Q: What surface does the binder cover?

A: A largely nonpolar patch of helices and loops on a group III truncated hemoglobin from Sphaerotilaceae. All structures and outcomes here are computed, not measured.

Q: These are the starting sequences.

Target: MTAAASSGRQADLHGEPTREAIAQLVQAFYEDIRAHPELGPVFGAVIGDHWSAHLERMVEFWCTVMLGTHSFKGNVFGKHMQIDGVRPAHFLSWLSLWRQHTTQRFDGLARERLQQTAAGIARNLYYGYFGVFPRFRYEGTAAIDVLPD

Minibinder: MSMQELIREAEEVLRRARSGKSSKAELKEIFDKLNDFWIESLAEGKPISEEFMKIFLEVNRELAELDQ

Co-folded model of the target and the binder:
């Protein structure tokens, strides 16, 4: 059973994140992105007034990746390549927010998988923008910095 | 399908597209295969090579140009 000492830890009996926990994570994460002084404008310029639909697509994406639901078939990579004004430092901010939310809500294998997967996504998207892979510095499985190159 | 086989298939489609011998449907089909492979690799924790990312990026650019 999930320990009751931290109501923010939402994993099933086997330590896998639940669909509900993923949805709550994604919602809280994107609320912080939207409010972020640098990330908010970058995402807002593309999303406009369609934040609810964007959130729904991201929940399905993360469920597909984490739980194998096969519910997402969209073009995450290509849609990101349409965003103007992305800078390398934005990936640090993005990963920092993800690390904060996943650390607060999960522990053990679920936390590690969520953080490793986000670092992998960030690595691939970074290549799409800049033509090179980032040199992330890690604390365990969490990318915490983008080393200069 | 292996990553190498998929890369080779995508290279062929791009070569044809650049010579004017490829349709938007053909580009979309290979994009769907690349995208599915990418998502599957993320789900399985498998690394994605630079060679894959190069071809994935190029296919995305070609499709974006066709969509205006």
């Amino acid at each position: 059973m999930t320990a009751a000492a931290s109501s923010g830890r939402q994993a099933d009996l086997h330590g896998e994140p639940t669909r509900e926990a993923i949805a709550q994570l994604v919602q809280a994460f994107y609320e912080d992105i939207r409010a972020h002084p640098e990330l908010g404008p970058v995402f807002g310029a593309v999303i406009g007034d369609h934040w609810s639909a964007h959130l729904e697509r991201m929940v399905e994406f993360w469920c597909t990746v984490m739980l194998g639901t096969h519910s997402f078939k969209g073009n995450v990579f290509g849609k990101h390549m349409q965003i103007d004004g992305v800078r390398p430092a934005h990936f640090l901010s993005w990963l920092s927010l993800w690390r904060q939310h996943t650390t607060q809500r999960f522990d053990g294998l679920a936390r590690e998988r969520l953080q490793q997967t986000a670092a992998g996504i960030a690595r691939n998207l970074y290549y799409g923008y800049f033509g090179v892979f980032p040199r992330f510095r890690y604390e365990g499985t969490a990318a915490i910095d983008v080393l200069p190159d | 399908m292996s990553m190498q086989e998929l890369i080779r298939e995508a290279e062929e489609v791009l070569r044809r597209a650049r010579s004017g011998k490829s349709s938007k449907a053909e580009l979309k089909e290979i994009f769907d295969k690349l995208n599915d492979f990418w998502i599957e690799s993320l789900a399985e924790g498998k690394p994605i090579s630079e060679e894959f990312m190069k071809i994935f990026l190029e296919v995305n650019r070609e499709l974006a140009e066709l969509d205006q």

How are candidates compared?

A: Each mutates the reference, the best design so far. Mutated residues are the binder's; the residues they touch are the target's.

Q: Take N to A at position 35, W to F at 38 and L to Y at 42.

A: In helix 2, N35 hydrogen-bonds to G74's backbone, W38 contacts V76, F77 and N124, and L42 touches I121. Predicted affinity falls sharply. Y42 gains contacts, but A35 loses its hold and F38 keeps only N124, possibly loosening the grip around the target's loop.

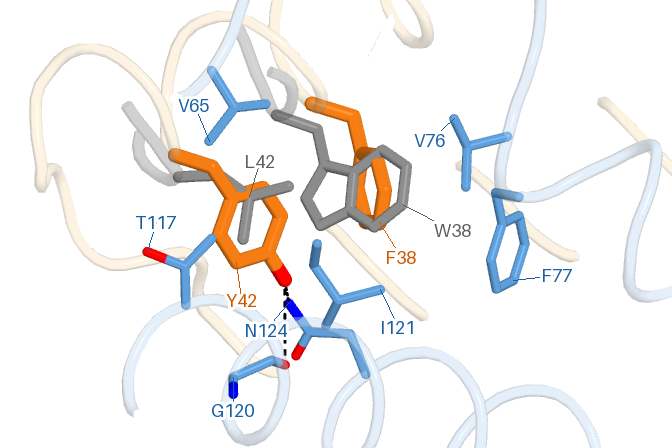
L42Y and W38F near target V76, I121 and N124, with old side chains gray, new ones orange and target residues blue. In every panel, a dashed line is a polar contact in that particular model; only those that persist from model to model count as bonds in the text.

Q: What about L to I at position 42, A to L at 43 and F to M at 56?

A: The originals touch I121, V65 and F77, respectively. This is a poorer predicted binder. Those contacts persist and L43's backbone bonds to R113, so the contacts leave the decline unexplained.

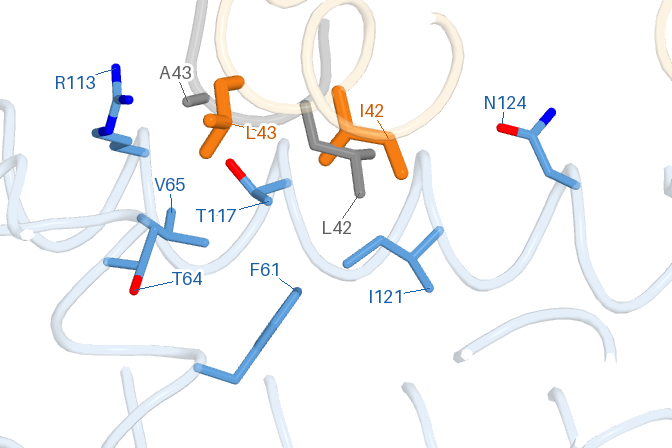
L42I and A43L near target V65, R113 and I121.

Q: E to H at position 40, A to K at 43 and L to Q at 57?

A: E40 has no steady partner, A43 meets V65, and L57, in helix 3, covers F77, M81 and G128. The set is predicted to be neutral. K43 adds T64, and Q57 bonds to G128's backbone, perhaps offsetting lost contact with M81 and the binder's lost W38 hydrogen bond.

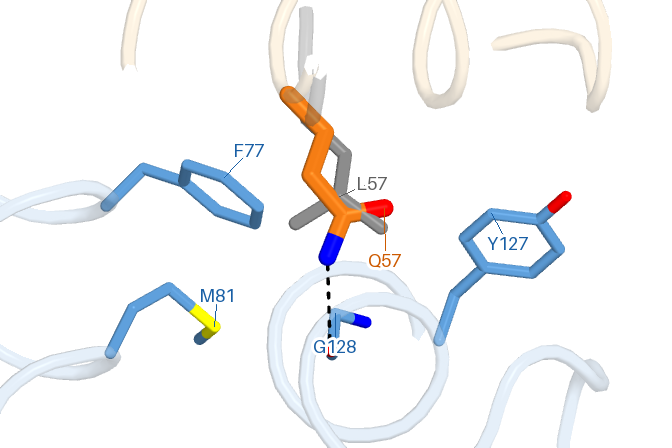
L57Q near target F77, M81 and G128.

Q: E to V at position 12, N to A at 35 and I to V at 39?

A: E12 is off the interface, N35 bonds to G74, and I39 rests on F72. The candidate comes out far behind in the prediction. Both loop contacts disappear, suggesting the shorter side chains cannot hold that segment.

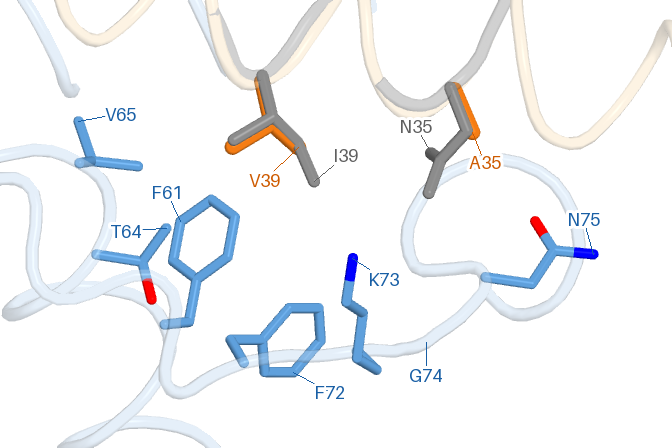
I39V and N35A near target F72 and G74.

Q: W to F at position 38, I to L at 48 and F to Q at 56?

A: W38 contacts V76, F77 and N124, the backbone of loop residue I48 bonds to R123, and F56 touches F77. These mutations are predicted to be harmless. All those partners remain, and the binder's N35 adds a bond to V76. Tryptophan's hydrogen bond to N124 seems dispensable.

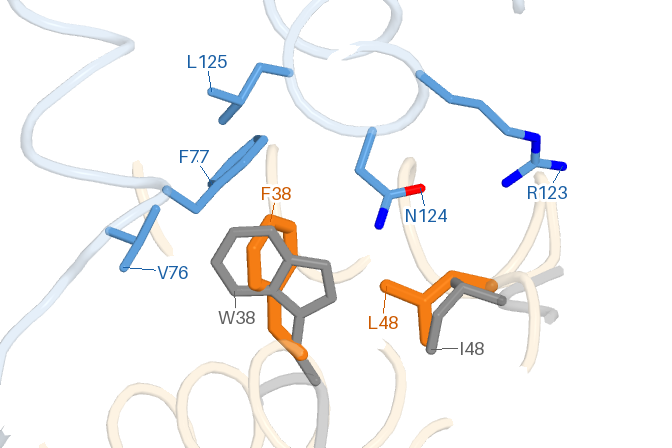
W38F and I48L near target F77, R123 and N124.

Q: F to N at position 31, W to F at 38 and N to T at 60?

A: F31 touches N75, W38 lies against V76, F77 and N124, and N60 bonds to N75 beside F77. Predicted affinity rises, making this the reference. N31 only grazes N75, F38 keeps V76 and N124, and T60 meets F77 and M81. The binder's N35 and I39 also engage V76. Threonine's methyl may suit its nonpolar neighbors, but no mutation is isolated.

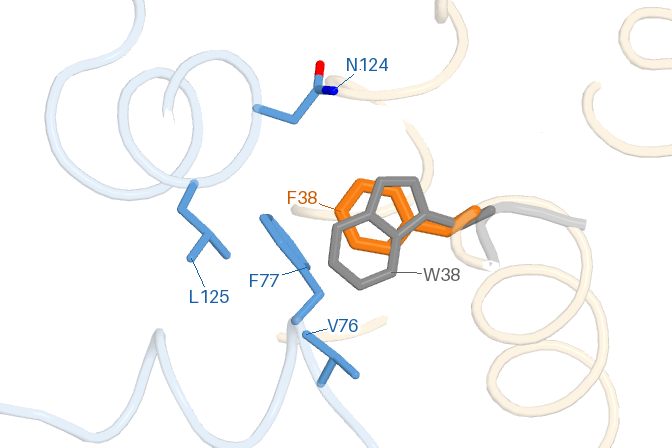
W38F near target V76, F77 and N124.

Q: F to A at position 38, L to I at 42 and S to M at 49?

A: F38 contacts V76 and N124, L42 contacts G120 and I121, and S49 brushes F133. The combination is predicted to be strongly deleterious. A38 touches only F77, I42 loses G120, and the binder's L57 and T60 leave F77. Removing the ring probably hollows out the interface.

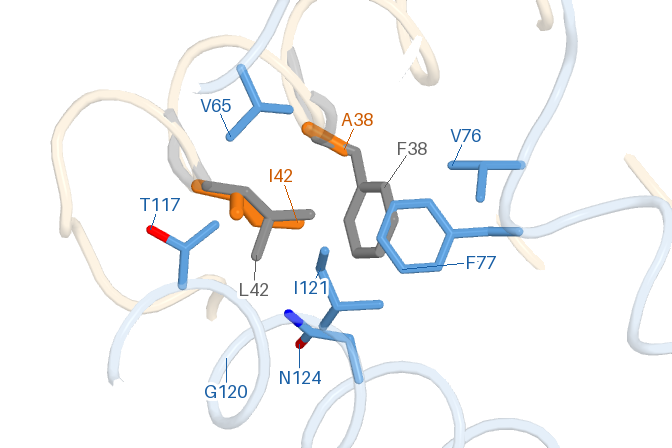
L42I and F38A near target V76, F77 and I121.

Q: L to F at position 42, S to N at 49 and M to R at 53?

A: L42 touches G120 and I121, S49 skims F133, and M53 nestles among F77, N124, Y127 and F133. This is a much poorer predicted binder. F42 loses I121, while R53 gains hydrogen bonds but abandons F77 and Y127. Its positive charge, close to R123, is a likely liability.

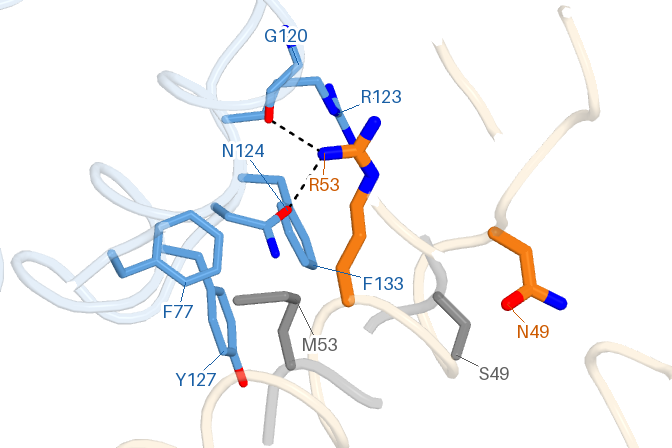
M53R and S49N near target R123, Y127 and F133.

Q: N to D at position 35, F to A at 38 and R to K at 61?

A: N35 bonds to the G74 and V76 backbone, F38 meets V76 and N124, and R61 grazes G128. Predicted affinity drops steeply. D35 bonds to V76 and F77 instead, and A38 scarcely reaches F77. The missing ring is again a suspect.

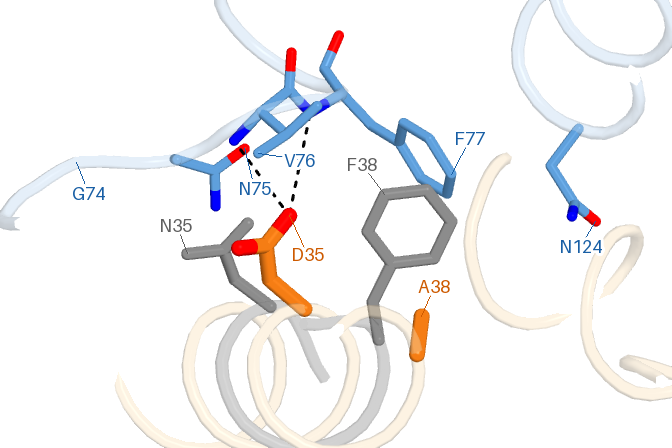
N35D and F38A near target G74, V76 and F77.

Q: L to Y at position 42 and P to K at 47?

A: L42 touches G120 and I121; P47 has no steady partner. The pair is predicted to be beneficial and becomes the reference. Y42 spans V65, T117, G120 and I121, hydrogen-bonding to N124 and G120's backbone. K47 makes no steady contact, while the binder's E50 gains a salt bridge to R123. Tyrosine's ring and hydroxyl plausibly suit this partly polar site, which suggests the first candidate suffered from its other mutations.

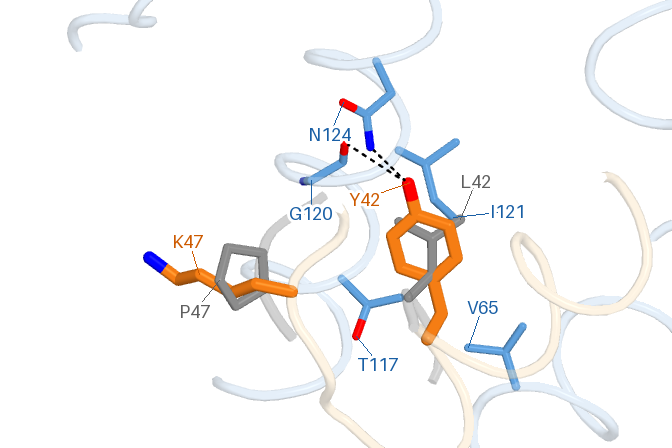
L42Y and P47K with target V65, G120 and N124.

Q: Y to I at position 42 and L to T at 57?

A: Y42 has that broad network, and L57 covers F77, M81, Y127 and G128. This comes out behind in the prediction. I42 retains only I121 and T57 only F77, so both may be too short.

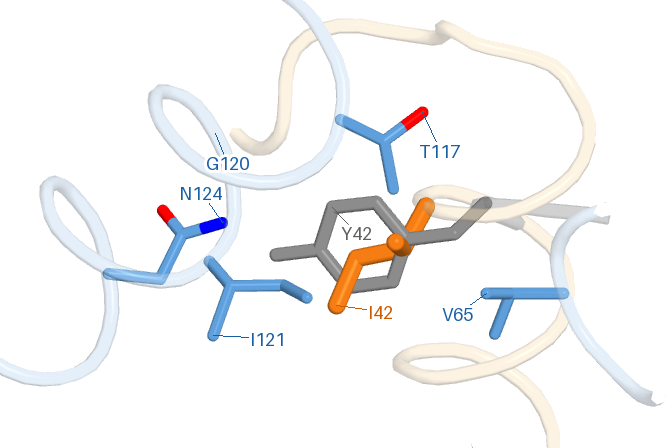
Y42I near target G120, I121 and N124.

Q: A to V at position 43, K to V at 47 and I to L at 48?

A: A43 touches V65, K47 has no steady partner, and I48 brushes N124. This is a better predicted binder and the new reference. V43 meets T64, V47 grazes R123, and L48's backbone bonds to R123. The binder's F38 regains F77, though E50 loses its salt bridge. Better seating of the binder's loop may contribute.

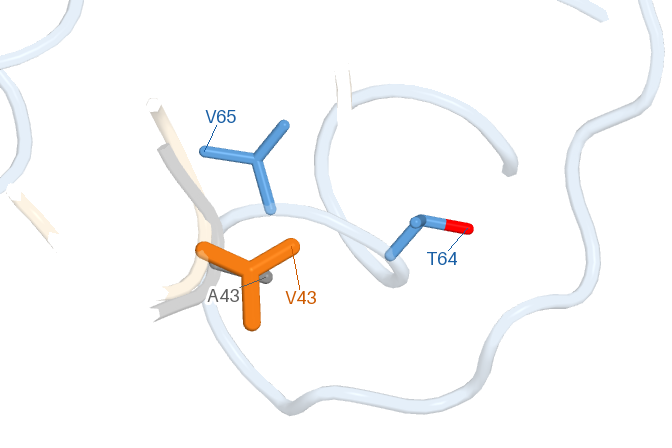
A43V near target T64 and V65.

Q: F to Q at position 56, T to H at 60 and A to M at 64?

A: F56 touches F77, T60 touches F77 and M81, and the binder's A64 has no steady partner. Predicted affinity holds level. Q56 keeps F77, H60 meets G78 and M81, and M64 reaches Q82. This end of helix 3 seems tolerant.

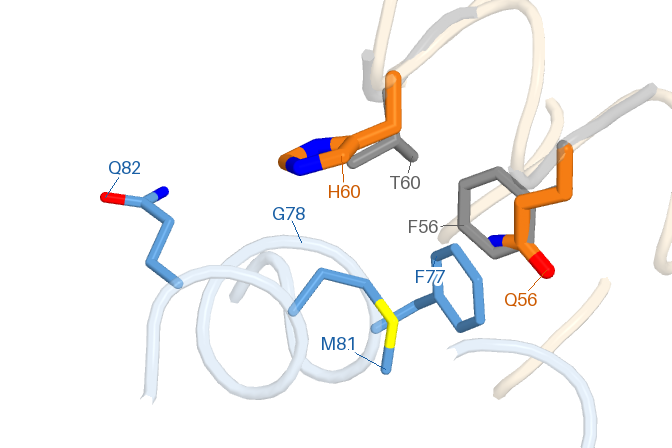
T60H and F56Q near target F77, G78 and M81.

Q: N to G at position 35, F to Q at 56 and T to H at 60?

A: N35 contacts G74, N75 and V76; F56 and T60 share F77. The set is predicted to be neutral. Q56 and H60 sit as before, while G35 loses all steady contact. Asparagine's hydrogen bonds therefore look dispensable here, and their loss alone may not explain the earlier alanine candidates.

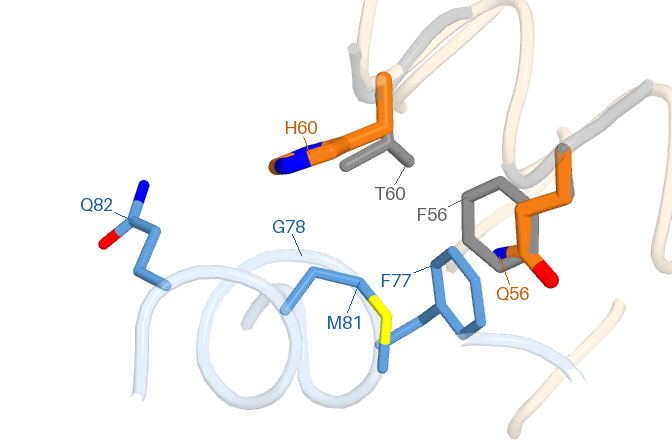
T60H and F56Q beside target F77 and M81.

Q: L to E at position 48 and F to E at 56?

A: L48's backbone bonds to R123, and F56 touches F77. The pair is predicted to be very harmful. Both contacts survive, so they offer no explanation. Since uncharged glutamine is tolerated at 56, burying negative charge at either site may be the cost.

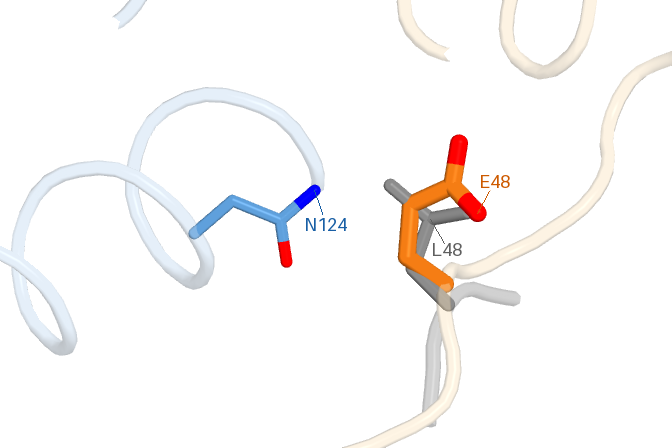
L48E near target N124.

Q: N to Y at position 35, F to Y at 38 and I to N at 39?

A: N35 holds G74 through V76, F38 meets V76, F77 and N124, and I39 covers F72 and V76. Predicted affinity falls a long way. Y35 bonds along the loop's backbone, but Y38 loses V76 and N39 hardly reaches F72. Polar groups probably fit this greasy patch poorly.

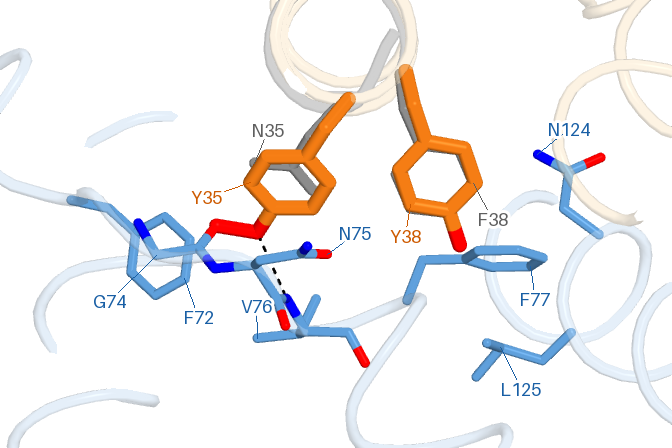
N35Y and F38Y near target G74, V76 and F77.

Q: S to N at position 49 and A to M at 64?

A: S49 skims F133, and the binder's A64 has no steady partner. These are predicted to be harmless. N49 still skims F133 and M64 reaches M81 and Q82, apparently too peripheral to matter.

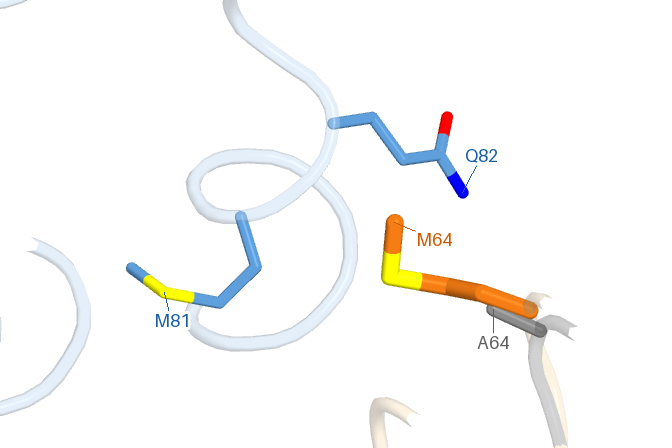
A64M near target M81 and Q82.

Q: N to G at position 31, V to T at 43 and K to F at 54?

A: N31 grazes N75, V43 touches T64, and K54 lies on Y127. The candidate comes out level in the prediction. G31 loses contact and F54 only brushes Y127, while T43 bonds to T64's backbone and meets V65, perhaps an even trade.

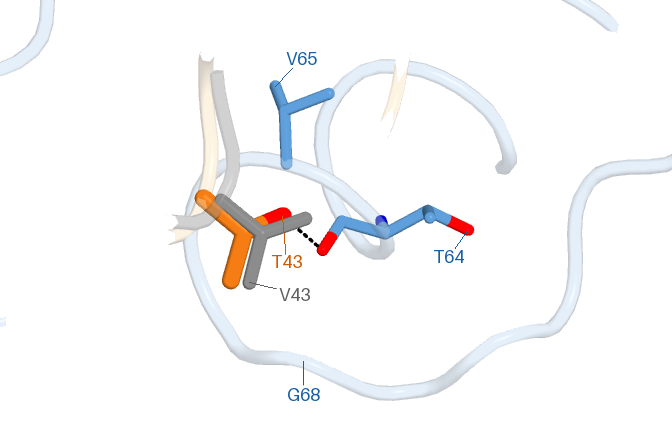
V43T near target T64 and V65.

Q: F to Q at position 56 and T to H at 60?

A: Both originals touch F77, and T60 also M81. Predicted affinity is essentially unchanged. Q56 keeps F77 and H60 meets G78 and M81, suggesting that the extra M64 and G35 mutations accompanying this pair earlier each make little difference.

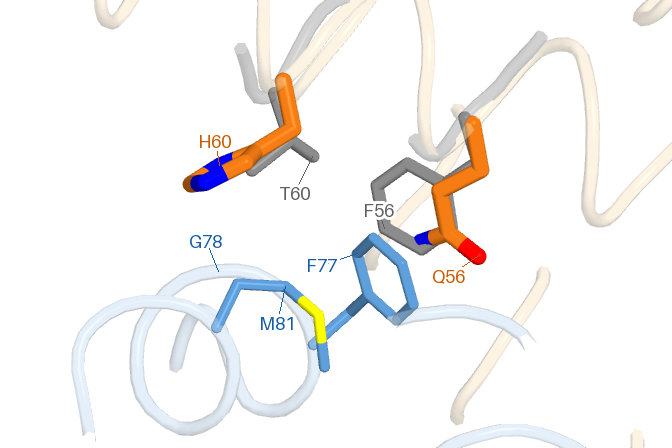
T60H and F56Q with target F77, G78 and M81.

Q: Which design is best overall?

A: The reference carrying N31, F38, Y42, V43, V47, L48 and T60, a far better predicted binder than the start.

Final sequence: MSMQELIREAEEVLRRARSGKSSKAELKEINDKLNDFFIESYVEGKVLSEEFMKIFLEVTRELAELDQ

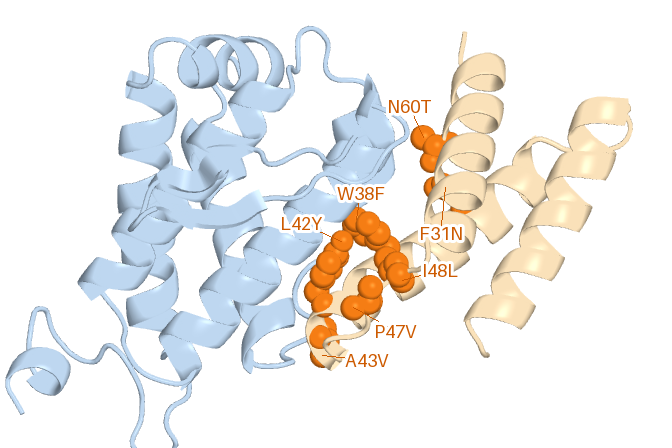
The final complex, with target pale blue, binder pale orange and side chains differing from the start as orange spheres.

Q: What does this target want from a binder?

A: The predictions favor a nonpolar core: phenylalanine at 38 against V76 and F77, isoleucine at 39 on F72, and methionine at 53 among F77, Y127 and F133. They favor tyrosine at 42, packing on I121 and hydrogen-bonding to N124, and leucine at 48, whose backbone meets R123. Leucine at 57 covers F77 and M81, though glutamine is tolerated. Positions 43, 56 and 60 accept several side chains, and 35 accepts asparagine or glycine.

Judging from combined mutations, the predictions argue against alanine at 35 or 38, smaller or polar residues at 39, isoleucine at 42, arginine at 53, and glutamates together at 48 and 56.